Mutating a minibinder against a DUF559 domain-containing protein

The target is a DUF559 domain-containing protein from Pseudonocardiaceae.

Target sequence: MLIHLWRGVIIDARRALDPLTRAAAAVLAGGPEAVLSHHTAAWLHGCTAARSNQIHVTVPYSVWVRSKTGLVVHHDRFDRGDVVELQGLPVFALEPVLADLLCTEDRWKALACLDQALNEQSPHEVADFRKEVDRRLVERDDRRGIRNAEALIVLGTTGAESPQESRLRLTIIDAGFPIPTTQHPITTLQGELIYRLDLAWAELRIGVEYDGYEAHEGRELHDATRDDRLSSRGWRIIRVRKDDLVDPSRFLAELREAFRERGYRIYP

Starting binder: MIRFATGKELRELLIELLGEVPIPINEEEELTVEQSLKLLKKALKKLGKSPNDYWYDVAIDEENGKITIWVDNPKLPHEER

Modelled complex:
Amino acid sequence: MLIHLWRGVIIDARRALDPLTRAAAAVLAGGPEAVLSHHTAAWLHGCTAARSNQIHVTVPYSVWVRSKTGLVVHHDRFDRGDVVELQGLPVFALEPVLADLLCTEDRWKALACLDQALNEQSPHEVADFRKEVDRRLVERDDRRGIRNAEALIVLGTTGAESPQESRLRLTIIDAGFPIPTTQHPITTLQGELIYRLDLAWAELRIGVEYDGYEAHEGRELHDATRDDRLSSRGWRIIRVRKDDLVDPSRFLAELREAFRERGYRIYP
Amino acid sequence: MIRFATGKELRELLIELLGEVPIPINEEEELTVEQSLKLLKKALKKLGKSPNDYWYDVAIDEENGKITIWVDNPKLPHEER
């Protein structure tokens, strides 16, 4: 069964909610010079933290196509050298897409996309990728948000294993705490892994753990036993749940107290 | 716990951790983290103790050139209370 998604664009009704089908439809709607951009380009590159309900496409200023429900049309000047092909579709290269998101998106979502992108690079390419994103940022005509974006580029890490960990880490840094180590290992002297803490200040024996899983029976018991073992070895572990990412006041207060106990001053 | 070890600091850790110093130690020698861990494992082997029974982690403060090592025995009797 065929339906009209947008004027002049016909798709199979069974695929109307499929993001890739909608992206292909957006290119058709935008015409032969259209390029998938912004949140849609980020998503196609594997950076899902900034996912949008709308498909984003960019066309040259000379193209007469307007935004409509489910489709955001951007008009801009762009270099064809920045266009790559992903799954048969014209998409902007990841580096300029990230540079734009770092300036324009919610801080934690932008950092999460950067962290996702860094994790996709082979280890020896990470530094060059970060440098290219920074170069694209410096070269932007629109200077709004650049200072914040430069700060986020520095904060990007390969150690965040989910967008929620990126958000948690940023919340902590923005609250004025020292930058924590990600994925801190505690092992035996033989080298066998015992625990890996999401975030840690090992010199202070303070750790932070994100627990996004609510449905696992027995997990609360295992967490308490783990926390007792770590506590008996001098660790203070602060557990953060999904709701704490929305309202961090309680976990940040607990974290401030942990730092105060260890004699570390947090500047306002 | 050892930050950046001399033989003296390693000796103090062995006394704290094991109650004795079962290997010869040059207190004046400056030791890397790797050298300190090797001597720790040697001391454990001398006493018939397994490195798998000891917890280990390290904090690295690159800004100040400081490394801190933690080693402890998770079987301490405080769990009896």
């Amino acid at each position: 069964m065929l339906i009209h998604l947008w004027r002049g664009v016909i798709i199979d009704a069974r695929r109307a909610l499929d993001p890739l089908t909608r992206a292909a439809a957006a290119v058709l709607a935008g015409g032969p010079e259209a390029v998938l951009s912004h949140h849609t380009a980020a998503w196609l590159h594997g950076c899902t933290a900034a996912r949008s309900n709308q498909i984003h496409v960019t066309v040259p200023y000379s193209v007469w196509v307007r935004s409509k429900t489910g489709l955001v049309v951007h008009h801009d000047r762009f270099d064809r050298g920045d266009v790559v092909e992903l799954q048969g579709l014209p998409v902007f290269a990841l580096e300029p897409v990230l540079a734009d998101l770092l300036c324009t998106e919610d801080r934690w979502k932008a950092l999460a996309c950067l962290d996702q992108a860094l994790n996709e690079q082979s280890p020896h390419e990470v530094a060059d990728f970060r440098k290219e994103v920074d170069r694209r940022l410096v070269e932007r005509d629109d200077r709004r948000g650049i200072r914040n974006a430069e700060a986020l580029i520095v904060l990007g890490t390969t150690g965040a294993e989910s967008p929620q960990e990126s958000r948690l880490r940023l919340t902590i840094i923005d609250a004025g705490f020292p930058i924590p180590t990600t994925q801190h290992p505690i092992t035996t002297l033989q080298g066998e892994l015992i625990y890996r803490l999401d975030l840690a200040w090992a010199e202070l024996r303070i750790g932070v753990e994100y627990d996004g899983y609510e449905a696992h029976e027995g997990r609360e018991l295992h967490d308490a036993t783990r926390d007792d073992r770590l506590s008996s070895r001098g660790w203070r572990i602060i557990r953060v749940r999904k709701d704490d990412l929305v309202d961090p006041s309680r976990f940040l207060a607990e974290l401030r107290e942990a730092f105060r106990e260890r004699g570390y001053r947090i500047y306002p | 716990m050892i930050r950046f070890a001399t033989g003296k600091e390693l000796r103090e850790l062995l006394i704290e951790l094991l109650g004795e110093v079962p290997i010869p130690i040059n207190e004046e020698e400056e030791l890397t983290v790797e050298q300190s861990l090797k001597l720790l494992k040697k001391a454990l082997k001398k006493l018939g103790k397994s490195p798998n029974d000891y917890w280990y982690d390290v904090a690295i403060d690159e800004e100040n050139g400081k490394i801190t090592i933690w080693v402890d025995n998770p079987k301490l009797p405080h769990e009896e209370r």

Every structure and outcome here comes from computer prediction, with nothing measured in the laboratory.

The first variant, K41→I + Y54→R + E79→V in the binder, is expected to hurt badly. In the starting design, Y54 lies against target L189 and shares a backbone hydrogen bond with it, K41 grazes the same leucine, and E79 has no steady partner. Charged arginine may be a poor neighbour for leucine, but the variant has no reliable pose to confirm this. The starting design remains the incumbent, the best design so far.

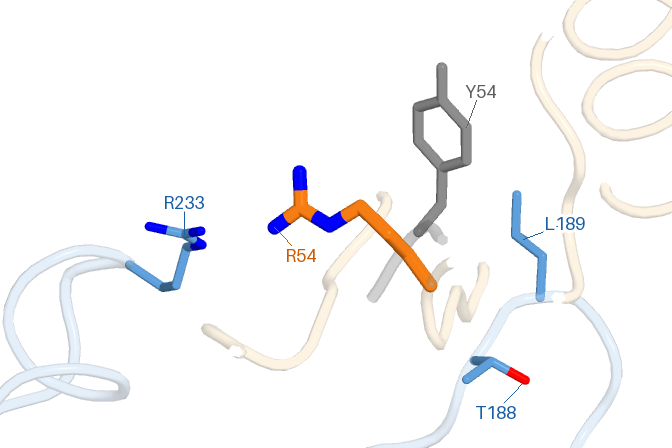
Y54→R overlaid on the earlier pose near target T188, L189 and R233, with the old side chain gray, the new one orange and target residues blue. Throughout, dashed lines are the polar contacts of just the one model drawn; the text counts only contacts that most of the models share.

L44→K + Y56→L is also expected to hurt greatly. Binder Y56 pairs its backbone with target T187 and rests against target L189, which binder L44 just reaches. The variant cannot be placed with confidence, perhaps because it removes a ring and adds a charge around that nonpolar side chain.

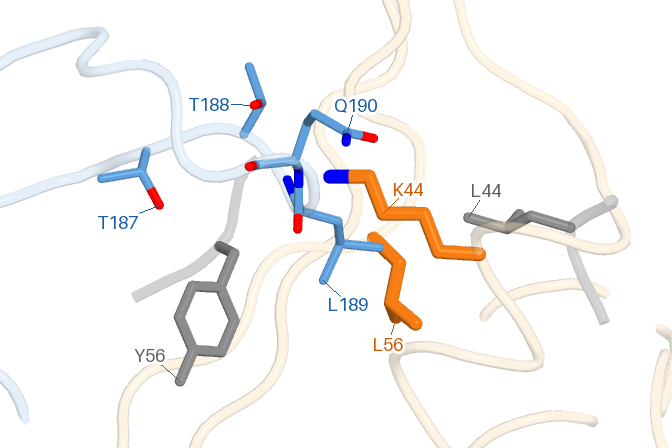
Y56→L and L44→K overlaid on the earlier pose, with target T187, T188, L189 and Q190.

With W55→F + Y56→L + P74→Q, the expected harm is large. Binder W55 spans target I186, I194, Y195, R229 and R233, whereas P74 only brushes R233. No dependable pose emerges. Phenylalanine may cover too little of this broad patch, though the repeated Y56→L could equally be responsible.

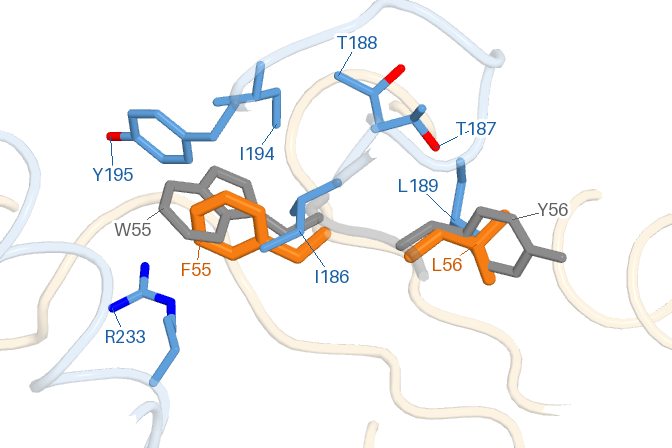
W55→F and Y56→L among target I186, T187, L189, I194, Y195 and R233.

L13→F + N52→K is expected to help. Binder position 13, in the first helix, has no steady target contact before or after. K52 stays against target Q190 but gives up the asparagine's hydrogen bonds to target T188 and E192. Elsewhere, target R233 gains a contact with binder L76 and trades its salt bridge from binder D72 to E79, while binder P51 stops leaning on target Q190. These mixed shifts do not clearly explain the gain. Both mutations enter the incumbent.

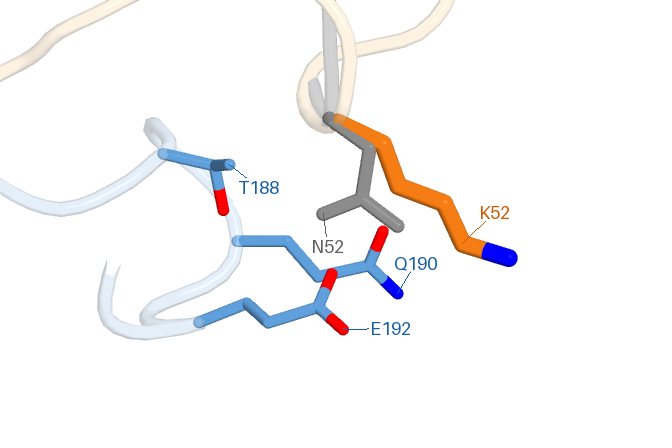
N52→K beside target T188, Q190 and E192.

The pair A59→L + N73→H is expected to hurt severely. Binder A59 sits against target A202 and E203, and N73 lightly touches target R233. The variant has no trustworthy placement; one possibility is that leucine crowds a space suited to alanine's methyl group.

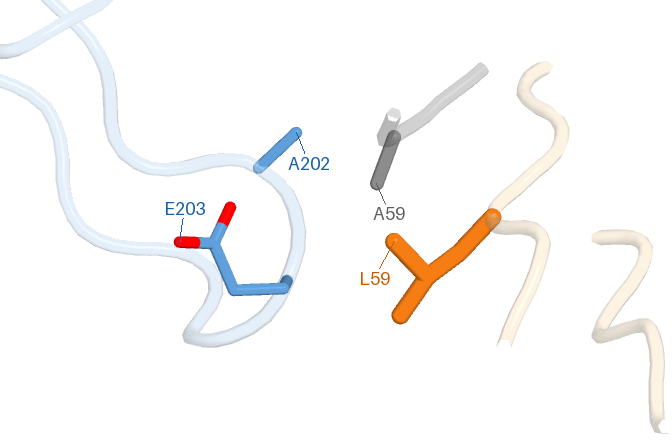
A59→L facing target A202 and E203.

R3→H + K52→P + D57→E is expected to do considerable harm. Binder D57 hydrogen-bonds to target H184, touches I186 and forms a salt bridge with R205. Binder R3 and K52 have more limited contacts, with target E203 and Q190 respectively. The new contacts are uncertain. Glutamate keeps the charge but may reach too far, and proline could distort the loop.

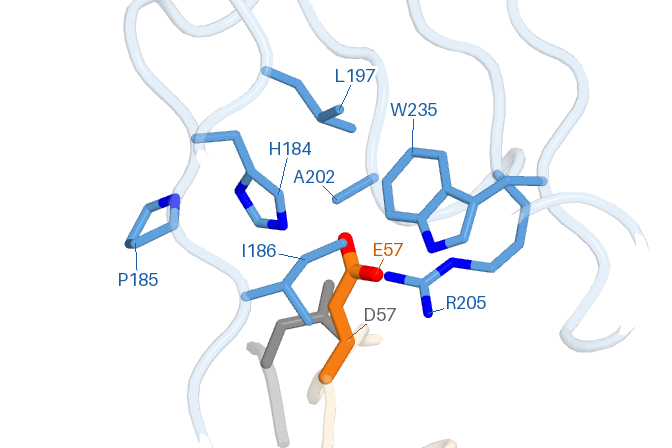
D57→E overlaid on the earlier pose, near target H184, I186 and R205.

Together, E16→K + W70→F are expected to help. Neither side chain at binder position 16 steadily meets the target. In the incumbent, W70 lies against target R205, while the smaller F70 meets both E203 and R205. Target R233 regains its salt bridge with binder D72 and adds a hydrogen bond with the backbone of binder L76, though both lose some packing. The compact ring may fit better, but its effect cannot be separated from the charge reversal. This variant becomes the incumbent.

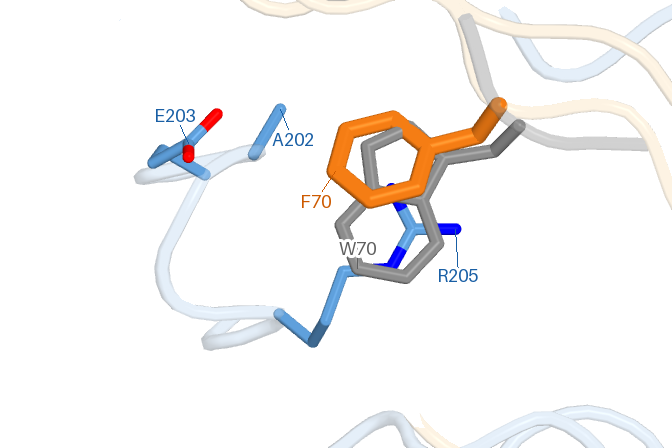
W70→F next to target A202, E203 and R205.

D57→S + F70→Q is expected to hurt a great deal. Binder S57 still touches target H184 and I186, but the hydrogen bond to H184 and the salt bridge to R205 are gone. Binder Q70 exchanges the ring's contacts with target E203 and R205 for a hydrogen bond to the backbone of A202. Binder D72 switches its salt bridge from target R233 to R205, which apparently does not make up for the losses.

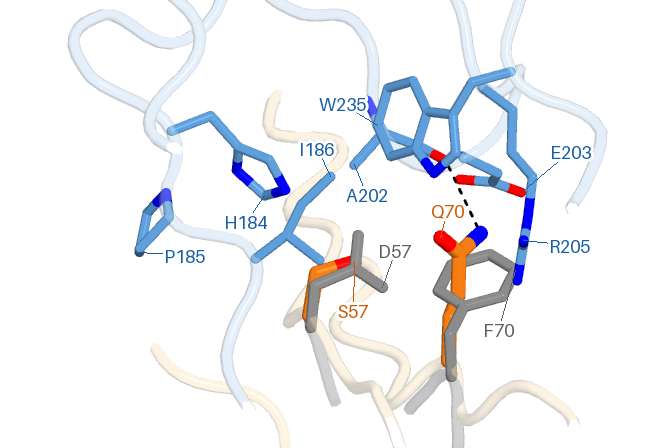
D57→S and F70→Q with target H184, I186, A202, E203 and R205.

A large setback is expected from L37→F + L40→I + A59→L. Binder L40 presses on target L189 and L37 skims it, while binder A59 faces target A202 and E203. As with the earlier A59→L variant, no reliable pose results. That fits crowding at position 59, although the two helix mutations may contribute.

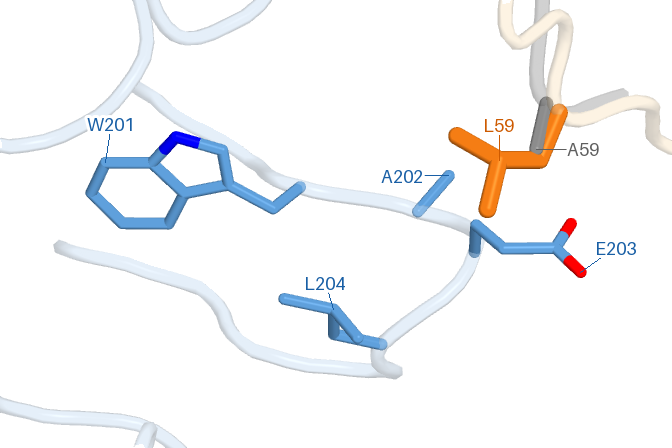
A59→L overlaid on the earlier pose, beside target W201, A202, E203 and L204.

F70→D + D72→S is expected to hurt sharply. The binder loses the ring lying across target E203 and R205 and the carboxylate paired with target R233, and its placement becomes uncertain. An aspartate at position 70 might attract the target's R205, but it offers little packing surface and could be repelled by E203.

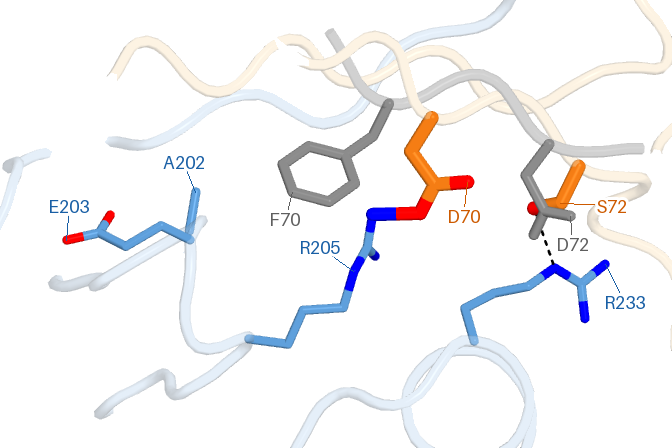
F70→D and D72→S near target A202, E203, R205 and R233.

For L44→F + F70→Y, the expected damage is again large. Binder L44 is at the fringe of target L189, and F70 covers target E203 and R205. Tyrosine adds only a hydroxyl, and with no dependable pose the contacts leave the result unexplained. The extra bulk at position 44 might instead disturb the binder's own packing.

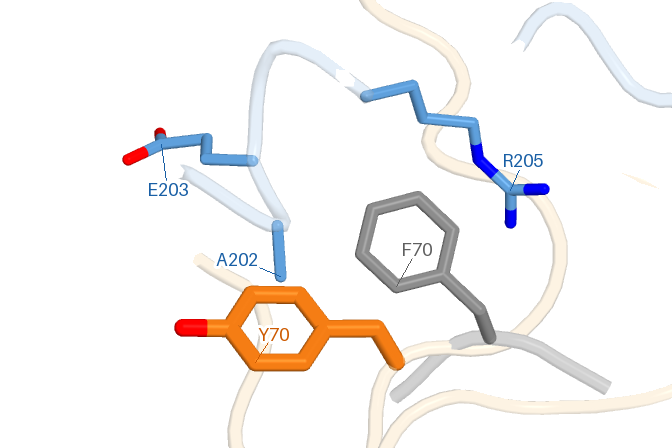
F70→Y alongside target A202, E203 and R205.

L44→Q + K52→A is expected to hurt heavily. It shortens the binder lysine resting on target Q190 and puts a polar group near target L189, leaving no reliable pose. Lysine, phenylalanine and glutamine at binder position 44 have now all appeared in much poorer variants. The leucine may support the fold, though it is never mutated alone.

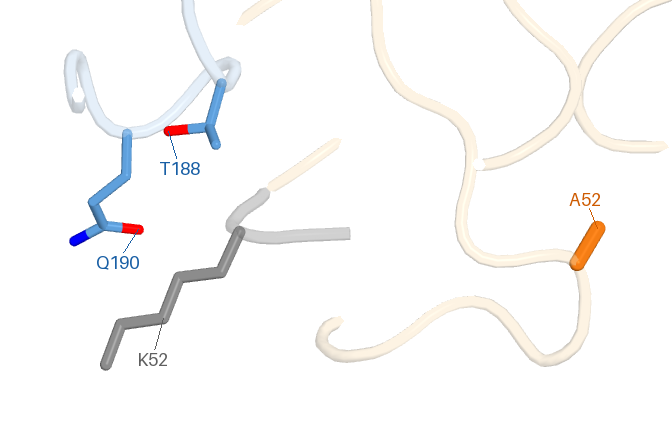
K52→A overlaid on the earlier pose, with target T188 and Q190.

The combination L40→A + Y54→P + Y56→R is expected to hurt severely. All three original binder residues surround target L189, and the variant cannot be confidently positioned. The mutations plausibly dismantle this nonpolar cradle. Proline also lacks an amide hydrogen and restricts the backbone, which could upset pairing with the target.

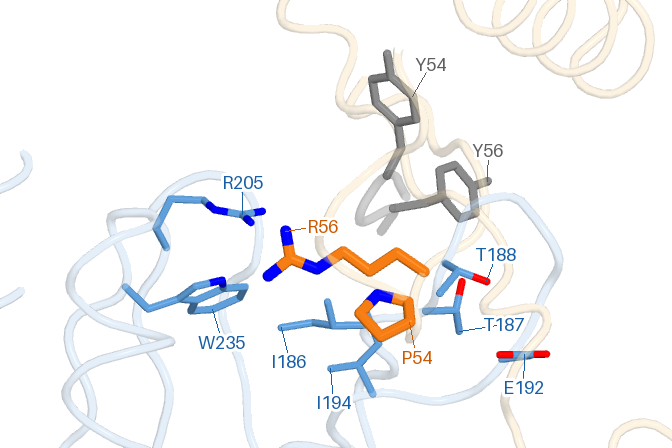
Y56→R and Y54→P overlaid on the earlier pose, near target I186, T187, T188, E192 and I194.

L37→F + K66→V is expected to cause substantial harm. Binder F37 grazes target L189 just as the leucine does, but V66 loses the lysine's salt bridge to target E203. Binder T68 also loses its hydrogen bond to E203, and the links from binder K41 to target L189 and from binder N73 to target R233 drop away. Depriving the target's glutamate of polar partners is a plausible cause.

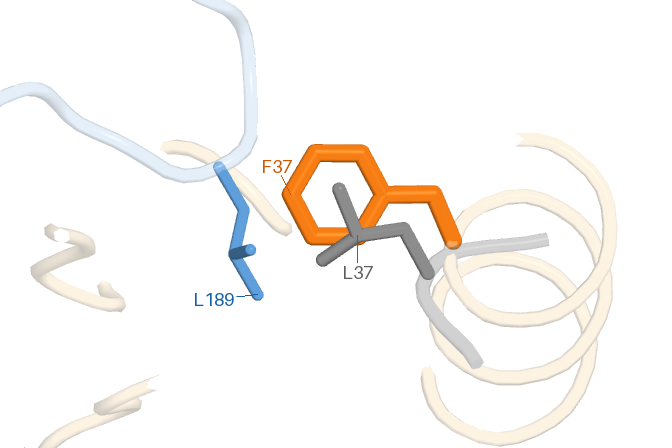
L37→F beside target L189.

Y56→F + P74→V + P77→V is expected to help. Binder F56 keeps the backbone hydrogen bond to target T187 and the contact with L189, suggesting that the tyrosine hydroxyl is dispensable. Both prolines brush target R233, whereas the valines have no steady target contact. Binder K75 gains a salt bridge to target E203, and binder W55 reaches target L230. Binder N73 now rests against target R233, although its backbone hydrogen bond to that arginine is lost, as is the one from binder L76. Removing the prolines may let this segment settle differently, but no single mutation can take the credit. All three join the incumbent.

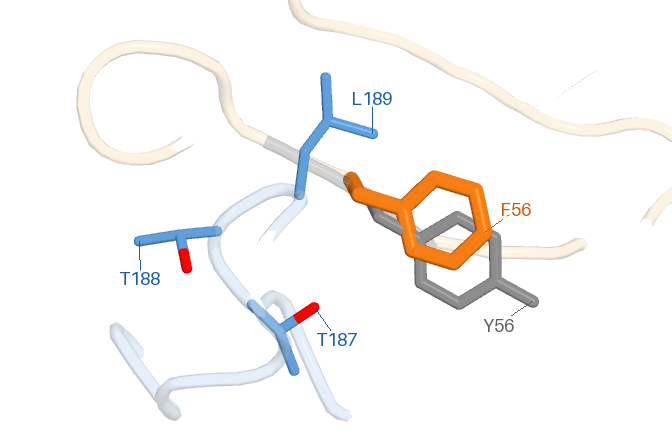
Y56→F with target T187, T188 and L189.

D57→V + N73→T is expected to hurt markedly. Valine cannot reproduce binder D57's hydrogen bond to target H184 or its salt bridge to R205, and threonine alters a contact with target R233. The new pose is uncertain, but the result agrees with the glutamate and serine variants: both the charge and the length of aspartate seem to matter.

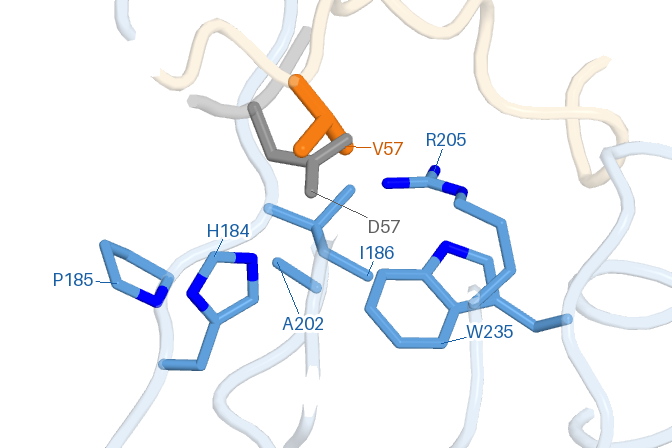
D57→V overlaid on the earlier pose, near target H184, I186 and R205.

From L37→I + W55→Q + D72→Q, the expected harm is large. Binder L37 only skims target L189, but W55 covers the broad patch around target I186, I194 and L230, and D72 pairs with target R233. No reliable pose remains, possibly because glutamine supplies neither a wide aromatic face nor a negative charge.

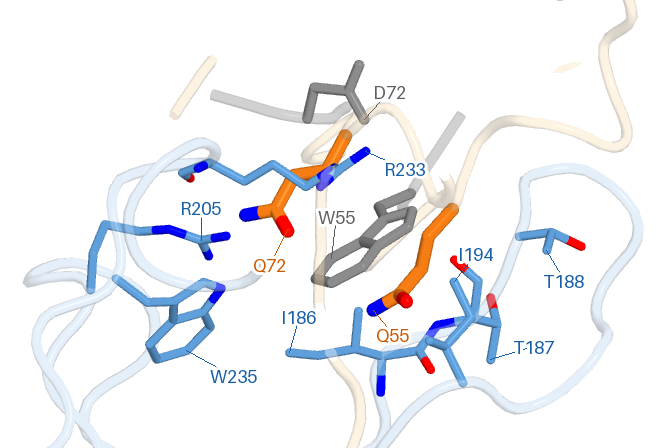
W55→Q and D72→Q overlaid on the earlier pose, with target I186, I194, R205 and R233.

The best design overall carries L13→F + E16→K + N52→K + Y56→F + W70→F + P74→V + P77→V, and is predicted to be far better than the start.

Final binder: MIRFATGKELREFLIKLLGEVPIPINEEEELTVEQSLKLLKKALKKLGKSPKDYWFDVAIDEENGKITIFVDNVKLVHEER

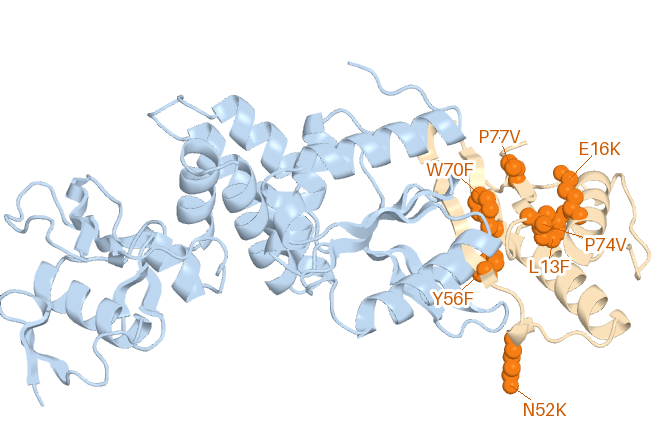
The final complex, with the target pale blue, the binder pale orange and side chains that differ from the start as orange spheres.

The predictions favor a binder that pairs its backbone with target T187 and L189 through positions 51, 54 and 56, and surrounds that leucine with largely nonpolar side chains such as L40, Y54, F56 and V71. They favor tryptophan at binder position 55 for the broad neighbouring patch, aspartate at 57 for target H184 and R205, a small residue at 59 and phenylalanine at 70. At the edges they favor complementary partners: binder D72 for target R233, and binder T68 and a lysine for target E203 (K66 earlier, K75 in the final design).

They disfavor charged or much smaller replacements in the nonpolar cradle around target L189, loss of the rings at binder positions 54 to 56, bulk at 59, polar groups in place of F70, and replacing L44 or D57. Because every variant combines mutations, each of these preferences is an inference.